A nanobody against prefoldin subunit 2

A phenylalanine on a β-strand marked the site addressed on prefoldin subunit 2. A lysine and a methionine lay on the same strand, and nearby ran a helix bearing both acidic and aliphatic side chains. All structures and binding effects described here were inferred by computation, and none was observed.

Target sequence: MSQKASTKNPKAKTSEEIFTGFQALRGEQRQLANKISELEMDLNEHKIVIETLRGVDKTRKCFRMVGGVLVERTVAEVLPELESNCEQLPKALKALEEQLSKKGREINEYIECHDIRLQRVDQPPAEAAPEQPSKSNVLVASG

Starting nanobody sequence: DVQLQASGGGSVQAGGSLRLSCVASQNISRSNGLGWYRQVPGSQRERVALIALNIILYAGSVEGRFTISRDNAKNSIYLQMNNLKPEDSAVYYCRAYLGGSYWGQGTQVTVSS

Predicted complex (target, then binder):
């Protein structure tokens, strides 16, 4: 007989499973948003430094902090690296923004599916069907 | 708005040292850039030091003598000024980029020969 798991009964997910799934999706959404924010700050810092270094003689010294140690460089050595990073950061941001958009749609679909299931009250089976345990408690998502 | 409070200026003889401090009213750990500038009346404000992207840049006139640093736990930016020269006399301003550009009120440094 079905125990607490009831996974043999092809029915909808429990309310707890629905809530847990929603929280997982929201968590993933938050992680994506945080990463985007981090990269936007990184991009802004690149723009500030690049603008500054472009106005300075290329032989001028600058220092890079690497693992707590200051490493002496020249503007000529650093500027191309920063310009390359600055070119790549918008591409990474675009990819993350697309993932965030997809996650948002996934969350909306999850909400609609949840609302549809909560609004529908299936009749209890008049009796245990003589045949199959209905393993296909398939959530019919419209959308 | 971010408020920046600069302090630590004063009078010192040439060859002396001063340490400037700048305390921000908000968290600076994710700033886009932090800097110190100076201005003599009648002149444009000059960048003395910049820290951003783990890169530090100094004006040529102060290289080797000044050190910029930050303490994120105290929301503070510092400028250690060694071997001061009369030419270093100016009002020193801290600057922070935190979604926008913000300036401290300035602290006077006077170096006598």
């Amino acid at each position: 007989m079905s125990q607490k798991a009831s996974t043999k009964n092809p029915k909808a997910k429990t309310s707890e499973e629905i809530f847990t799934g929603f929280q997982a999706l929201r968590g993933e959404q938050r992680q994506l948003a945080n990463k985007i924010s981090e990269l936007e700050m990184d991009l802004n810092e690149h723009k500030i430094v690049i603008e500054t270094l472009r106005g300075v003689d290329k032989t001028r010294k600058c220092f890079r902090m690497v693992g707590g140690v200051l490493v002496e460089r020249t503007v000529a050595e650093v500027l191309p690296e920063l310009e390359s990073n600055c070119e790549q950061l918008p591409k990474a941001l675009k990819a993350l923004e697309e993932q965030l958009s997809k996650k948002g749609r996934e969350i909306n679909e999850y909400i609609e599916c949840h609302d549809i299931r909560l609004q529908r009250v299936d009749q209890p089976p008049a009796e245990a069907a003589p045949e199959q345990p209905s393993k296909s408690n398939v959530l019919v998502a419209s959308g | 708005d971010v408020q920046l409070q600069a302090s630590g200026g004063g009078s010192v003889q040439a060859g002396g040292s001063l340490r400037l401090s700048c305390v921000a009213s908000q968290n600076i750990s994710r700033s886009n850039g932090l800097g110190w500038y100076r201005q003599v009346p009648g002149s444009q404000r000059e960048r003395v030091a910049l820290i951003a992207l783990n890169i530090i840049l100094y004006a040529g006139s102060v290289e080797g003598r000044f050190t910029i640093s930050r303490d994120n736990a105290k929301n503070s930016i510092y400028l250690q000024m060694n071997n001061l020269k009369p030419e270093d006399s100016a009002v020193y301003y801290c600057r922070a980029y935190l979604g926008g550009s913000y300036w401290g009120q300035g602290t006077q440094v006077t170096v006598s020969s």

Numbering is sequential along each chain and follows no antibody scheme. At the outset, the binder's CDR2 loop paired with the target strand through backbone hydrogen bonds to Phe63 and Met65, while CDR1 and CDR3 met the helix. Framework Glu63 formed a salt bridge with target Lys61. Each design was made from, and compared with, the best so far, called the working design.

The variant with methionine in place of Leu34 and glycine in place of Asn54 was predicted to gain affinity. Position 34, in CDR1, had no steady target contact before or after. In CDR2, glycine gave up the asparagine's packing against target Met65 but kept the backbone hydrogen bond. Its flexibility may have eased strand pairing, although neither substitution was tested alone. Both entered the working design.

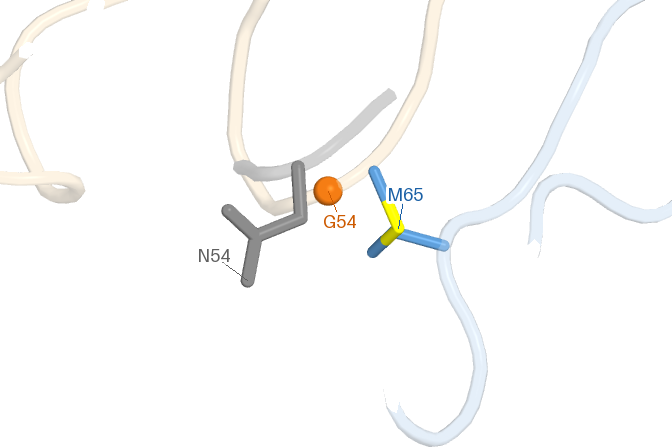
Glycine in place of Asn54 beside target Met65, with the old residue gray, the new one orange and the target blue. Here and below, any dashes link polar atoms that lie close in one sampled model; the text follows the consensus of the predictions, so the two can differ.

Methionine in place of Ile55, glutamate in place of Tyr58 and lysine in place of Tyr97 brought a large predicted loss in complex formation. In CDR2, Ile55 had rested on target Cys62, Val78 and Leu82, and Tyr58 on target Phe63. In CDR3, Tyr97 had covered target Ile48. The variant could not be placed reliably, perhaps because several nonpolar contacts were disturbed at once.

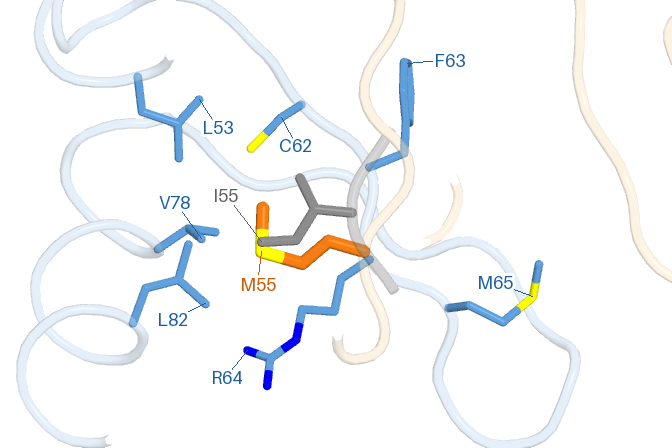
Methionine in place of Ile55, with target Cys62, Val78 and Leu82 among the residues drawn.

The binder was modified with alanine in place of Asn32, and its predicted affinity held steady. This CDR1 asparagine had only grazed target Met41 and Glu45, and alanine made a hydrogen bond to Glu45 through its backbone. The amide side chain thus seemed dispensable, but the working design stayed as it was.

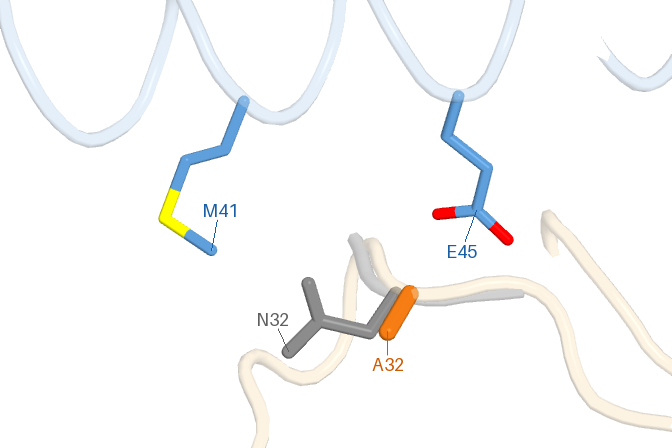
Alanine in place of Asn32, near target Met41 and Glu45.

The variant with threonine in place of Ser29 kept its computed affinity. The CDR1 serine had brushed target Met41, and threonine made no lasting contact. So marginal a touch apparently mattered little, and serine was retained.

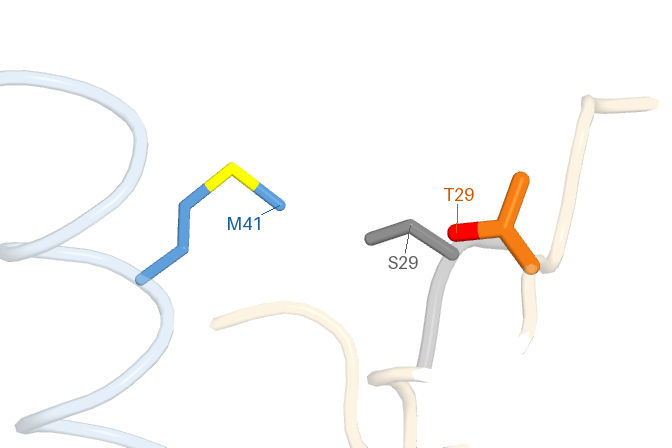
Threonine in place of Ser29, near target Met41.

Histidine in place of Asn32 made no appreciable difference to modelled complex formation. Where asparagine had lightly touched target Met41 and Glu45, the ring only skimmed Glu45. The larger side chain found no new grip and was not adopted.

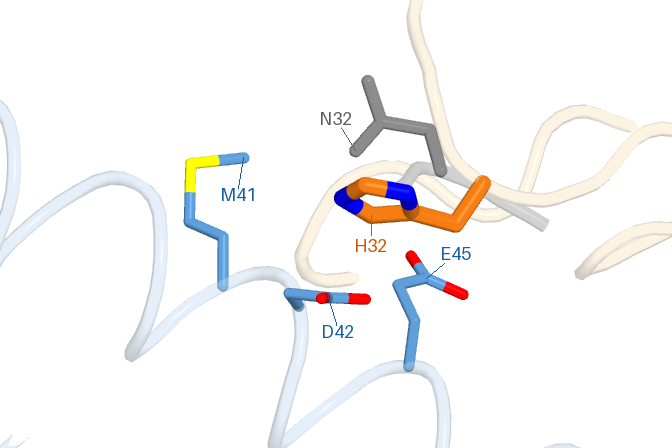
Histidine in place of Asn32, with target Met41, Asp42 and Glu45.

With glutamine in place of Gly54 and valine in place of Ile55, the binder's predicted affinity fell. Glutamine kept the backbone bond to target Met65 and restored packing there. Valine still met target Cys62 and Val78 but exchanged Leu82 for Arg64, to which binder Leu53 also gained a backbone hydrogen bond. The added contacts may have been outweighed by valine's shorter reach or by the loss of glycine's flexibility.

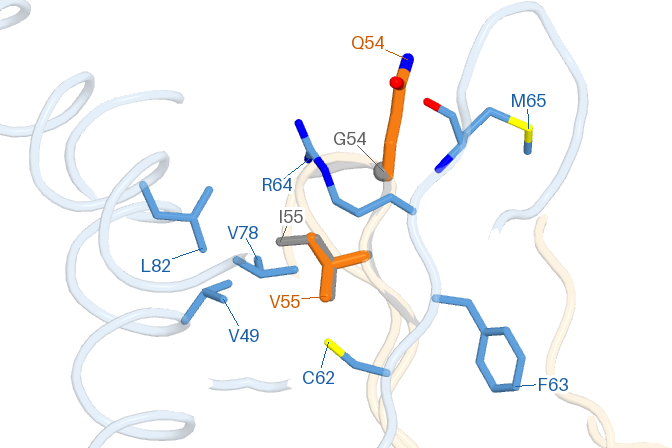
Glutamine in place of Gly54 and valine in place of Ile55, with target Cys62, Arg64, Met65, Val78 and Leu82.

The variant carrying proline in place of Gly33 gained predicted affinity. This CDR1 glycine had made a backbone hydrogen bond to target Glu45, whereas proline, which has no amide hydrogen to donate, packed against that residue. The ring probably supplied nonpolar surface to the glutamate's methylene groups while stiffening the loop. Pro33 was carried forward.

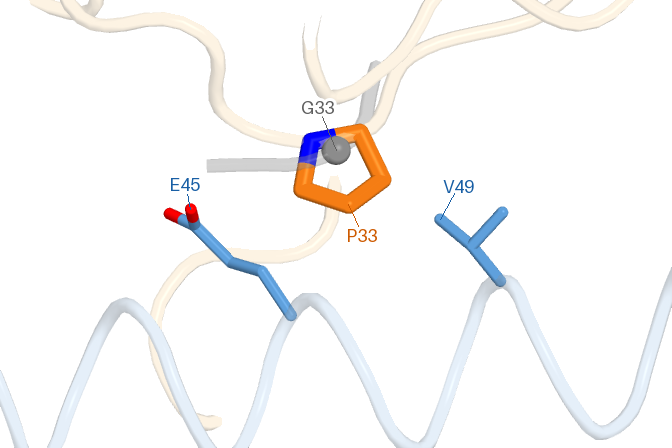
Proline in place of Gly33, with target Glu45 and Val49.

For serine in place of Arg30 and methionine in place of Tyr97, the computed consequence was a large loss of binding. Arg30, in CDR1, had held no steady contact, while Tyr97 had lain against target Ile48. No dependable binding geometry emerged. Altered packing at target Ile48 or the removal of positive charge near the acidic helix might have contributed, but the two could not be separated.

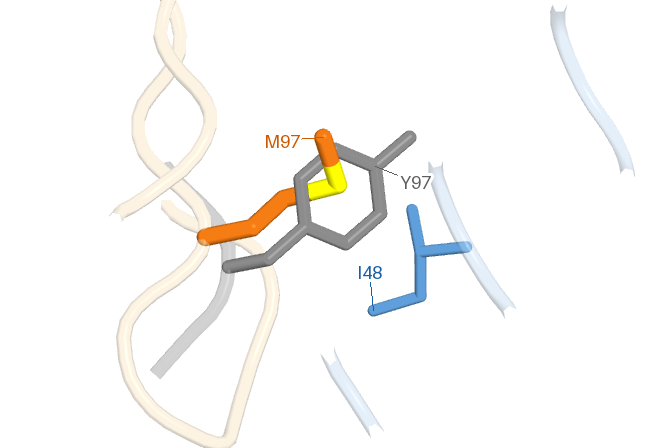
Methionine in place of Tyr97, with target Ile48.

The binder received alanine in place of Asn32, threonine in place of Ile56 and valine in place of Leu57, and its predicted affinity fell sharply. Alanine replaced the hydrogen bond that Asn32 by then made to target Glu45 with one from its backbone. In CDR2, threonine preserved the backbone pairing with target Phe63 but lost the packing on target Leu70, and valine traded a spread of light contacts for packing on target Leu53. The binder shifted, and its salt bridge to target Lys61 broke. Since Ala32 alone had been neutral earlier, the CDR2 substitutions were the likelier cause.

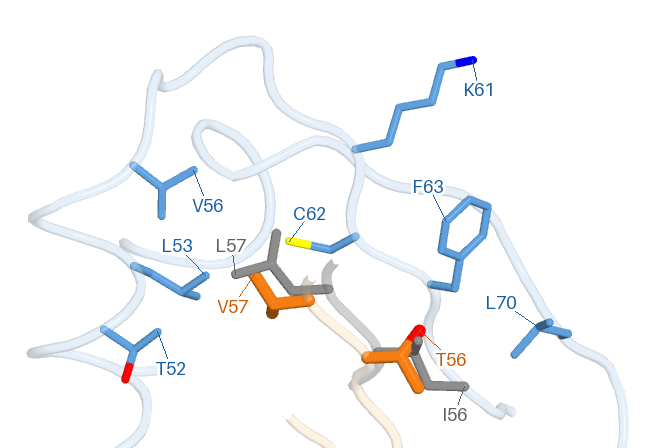
Threonine in place of Ile56 and valine in place of Leu57, with target Leu53, Lys61, Phe63 and Leu70.

The variant with threonine in place of Arg30 and proline in place of Ile56 was predicted to lose much of its affinity. Arg30 had no stable partner, but Ile56 had paired with the backbone of target Phe63 and leaned on target Leu70. The variant found no convincing position on the target. Proline suits strand pairing poorly, which offered a plausible explanation, though it was not tested alone.

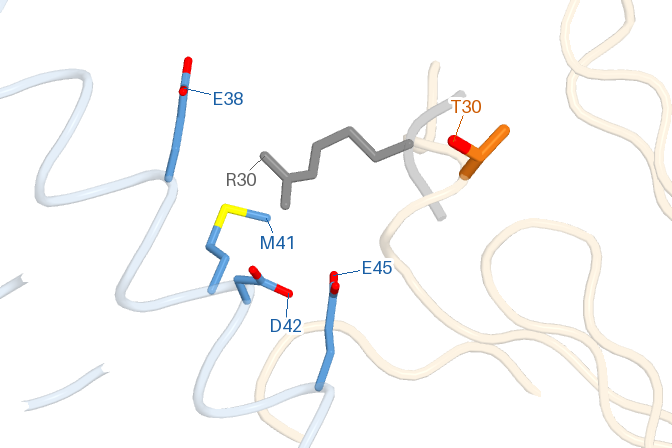
Threonine in place of Arg30, with the variant laid onto the earlier design's pose near target Glu38, Met41, Asp42 and Glu45.

Serine in place of Arg30, together with threonine in place of Gly99 in CDR3, produced a loss in predicted binding. Neither position touched the target steadily before or after, so the contacts did not explain the result. Weaker long-range attraction to the acidic helix and a less flexible CDR3 were both possibilities.

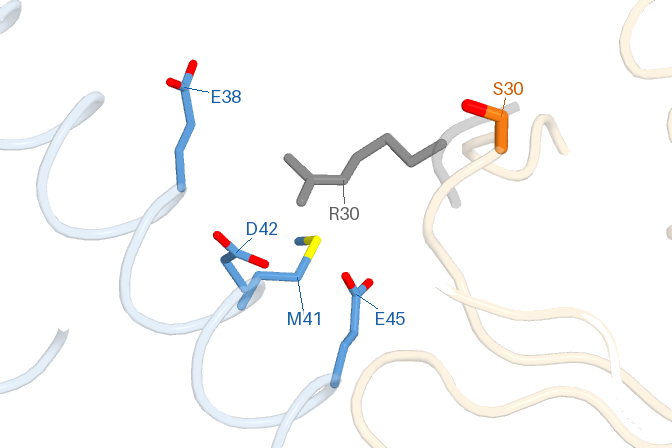
Serine in place of Arg30, with target Glu38, Met41, Asp42 and Glu45.

The binder was modified with threonine in place of Leu50, leucine in place of Ala52 and asparagine in place of Ile55, and its computed affinity fell steeply. Of these CDR2 residues, Leu50 had rested on target Thr52, Ala52 had just reached target Val49, and Ile55 had nestled among target Cys62, Arg64, Val78 and Leu82. No trustworthy complex could be modelled. Two nonpolar contacts had been handed to polar side chains and a small residue had been enlarged, and any of these changes might have been responsible.

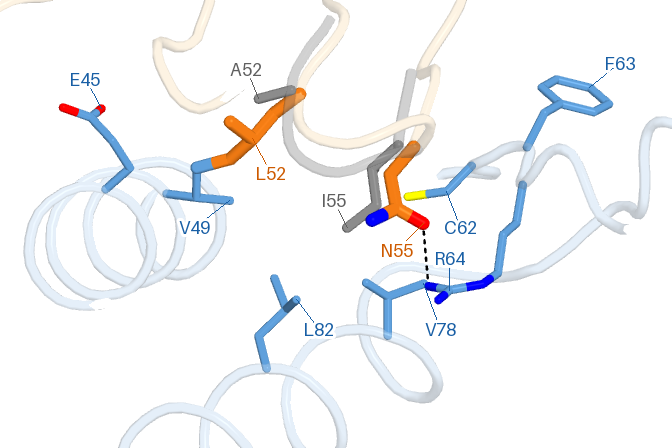
Asparagine in place of Ile55 and leucine in place of Ala52, with target Val49, Cys62, Arg64, Val78 and Leu82.

The variant with proline in place of Ala52 and valine in place of Ile56 suffered a large loss of predicted affinity. Alanine had brushed target Val49, and isoleucine had held both the backbone of target Phe63 and the side chain of target Leu70. The variant's placement was too uncertain for new contacts to be read. Proline may have distorted the approach to the paired strand, or valine may have been too short to pack well beside it.

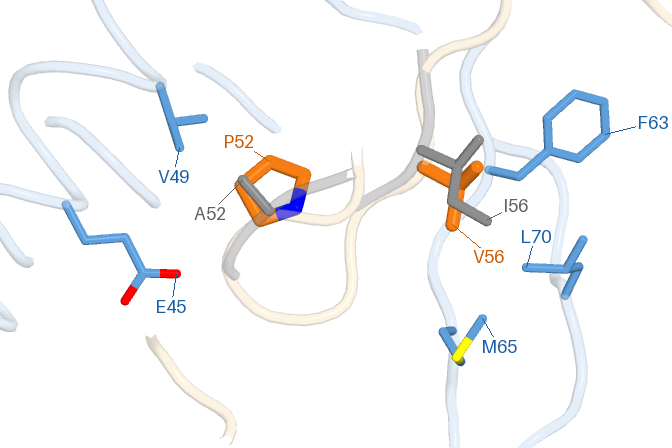
Valine in place of Ile56 and proline in place of Ala52, with target Val49, Phe63, Met65 and Leu70.

Asparagine in place of Ser31, alanine in place of Asn32 and arginine in place of Tyr97 brought a gain in modelled complex formation. In CDR1, position 31 still only grazed target Glu45, and position 32 gave up its hydrogen bond to that residue while Ser29 gained one. Arginine packed on target Ile48 as tyrosine had, presumably through its aliphatic stem, and binder Pro33 now reached Ile48 too. CDR1 may have settled more closely on the helix, but no single substitution could take the credit. All three joined the working design.

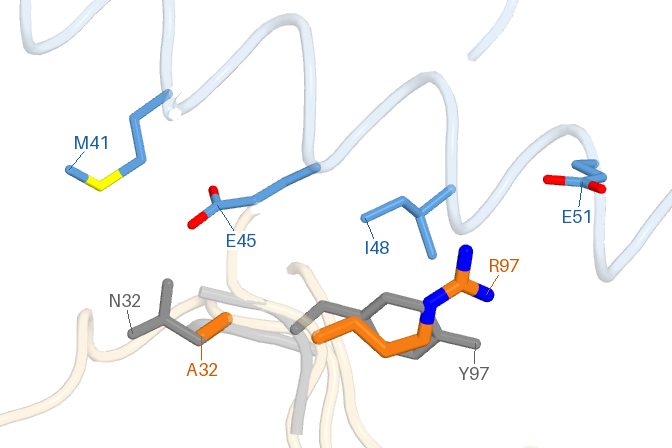
Arginine in place of Tyr97 and alanine in place of Asn32, with target Met41, Glu45, Ile48 and Glu51.

With glycine in place of Ala52, the binder's predicted affinity rose. Glycine, like alanine, only skimmed target Val49, but binder Pro33 now packed against that valine. Removing the methyl group probably let the neighbouring CDR1 loop lie closer to the helix. Gly52 was carried forward.

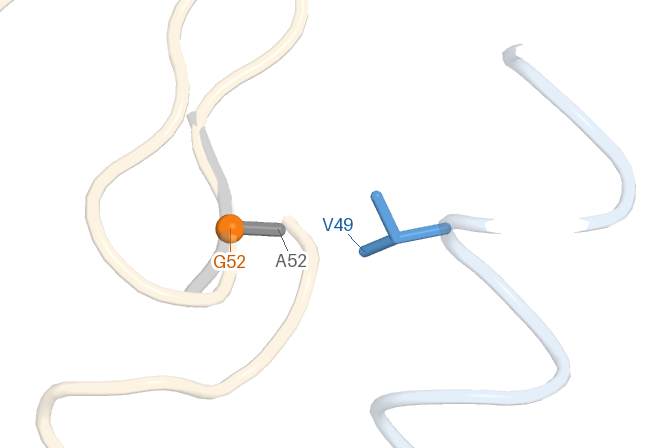
Glycine in place of Ala52, beside target Val49.

The variant with tryptophan in place of Gly52, valine in place of Ile56 and tyrosine in place of Leu57 was predicted to bind far more weakly. Where glycine had hardly met the target, tryptophan spread over target Glu45, His46, Val49 and Leu82. Tyrosine kept the leucine's contact with target Val56 and added Arg60 and Cys62. Valine, however, retained only the backbone bond to target Phe63, losing the packing on that ring and on target Leu70, and binder Leu53 lost its hold on target Glu45. The new bulk apparently did not make up for the lost contacts, and may itself have crowded the interface.

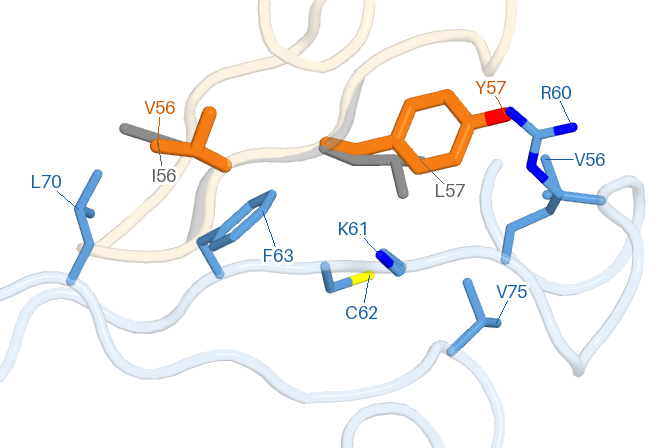
Tyrosine in place of Leu57 and valine in place of Ile56, with the old binder laid onto the new pose near target Val56, Arg60, Cys62, Phe63 and Leu70.

For asparagine in place of Pro33, the computed consequence was a large loss of binding. Proline had lain across target Glu45, Ile48 and Val49, whereas asparagine met only Ile48. This single substitution suggested that the helix face was best served by a compact, rigid, nonpolar ring, and proline was retained.

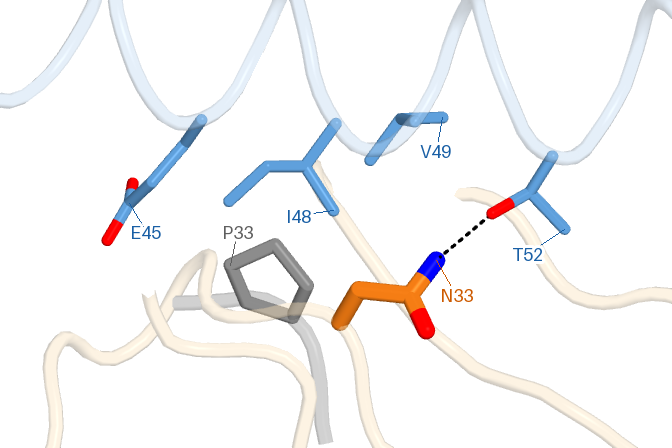
Asparagine in place of Pro33, with target Glu45, Ile48, Val49 and Thr52.

The best design overall was the one completed by glycine in place of Ala52. It differed from the start by Asn31, Ala32, Pro33, Met34, Gly52, Gly54 and Arg97. It was predicted to bind far better than the starting nanobody, and its interface was modelled with confidence.

Final nanobody sequence: DVQLQASGGGSVQAGGSLRLSCVASQNISRNAPMGWYRQVPGSQRERVALIGLGIILYAGSVEGRFTISRDNAKNSIYLQMNNLKPEDSAVYYCRARLGGSYWGQGTQVTVSS

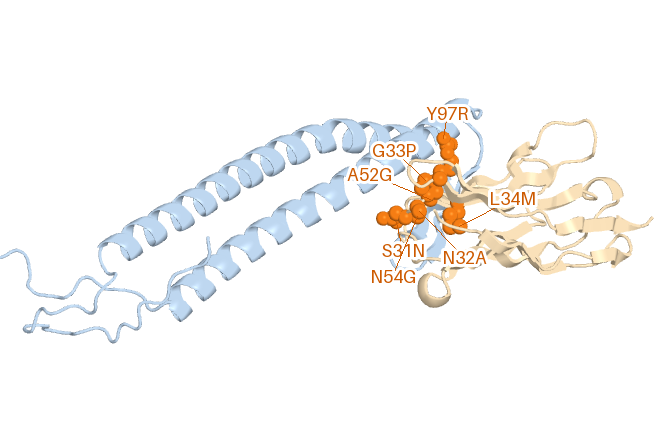
The whole final complex, with the target pale blue, the binder pale orange and the side chains that differ from the start as orange spheres.

The predictions favored a binder whose CDR2 paired with the target strand, through the backbones of Gly54 and Ile56 to target Met65 and Phe63, and surrounded that pairing with nonpolar side chains. Ile55 met target Val78 and Leu82, Ile56 met target Phe63 and Leu70, and Leu57 met target Val56. Tyr58 lay on target Phe63 and made a backbone hydrogen bond to target Arg60, while binder Glu63 supplied a negative charge for target Lys61.

On the helix, the predictions favored proline at binder position 33, against target Glu45, Ile48 and Val49, and glycine at position 52, which seemed to make room for it. These were the two gains traced to single substitutions. Binder Leu53 covered target Glu45, His46 and Val49, binder Arg47 and Leu50 rested on target Thr52, and Ser29 bonded to target Glu45. Tyrosine or arginine at position 97 served to cover target Ile48, and positions 29 and 32 tolerated the single substitutions tried.

The predictions disfavored asparagine in place of Pro33. Every design that replaced Ile55, Ile56 or Leu57, put a residue larger than alanine at position 52, or removed Arg30 also fared worse, although each of those substitutions came with others. On this target, close fit at the helix and intact nonpolar packing along the strand appeared to count for more than added bulk.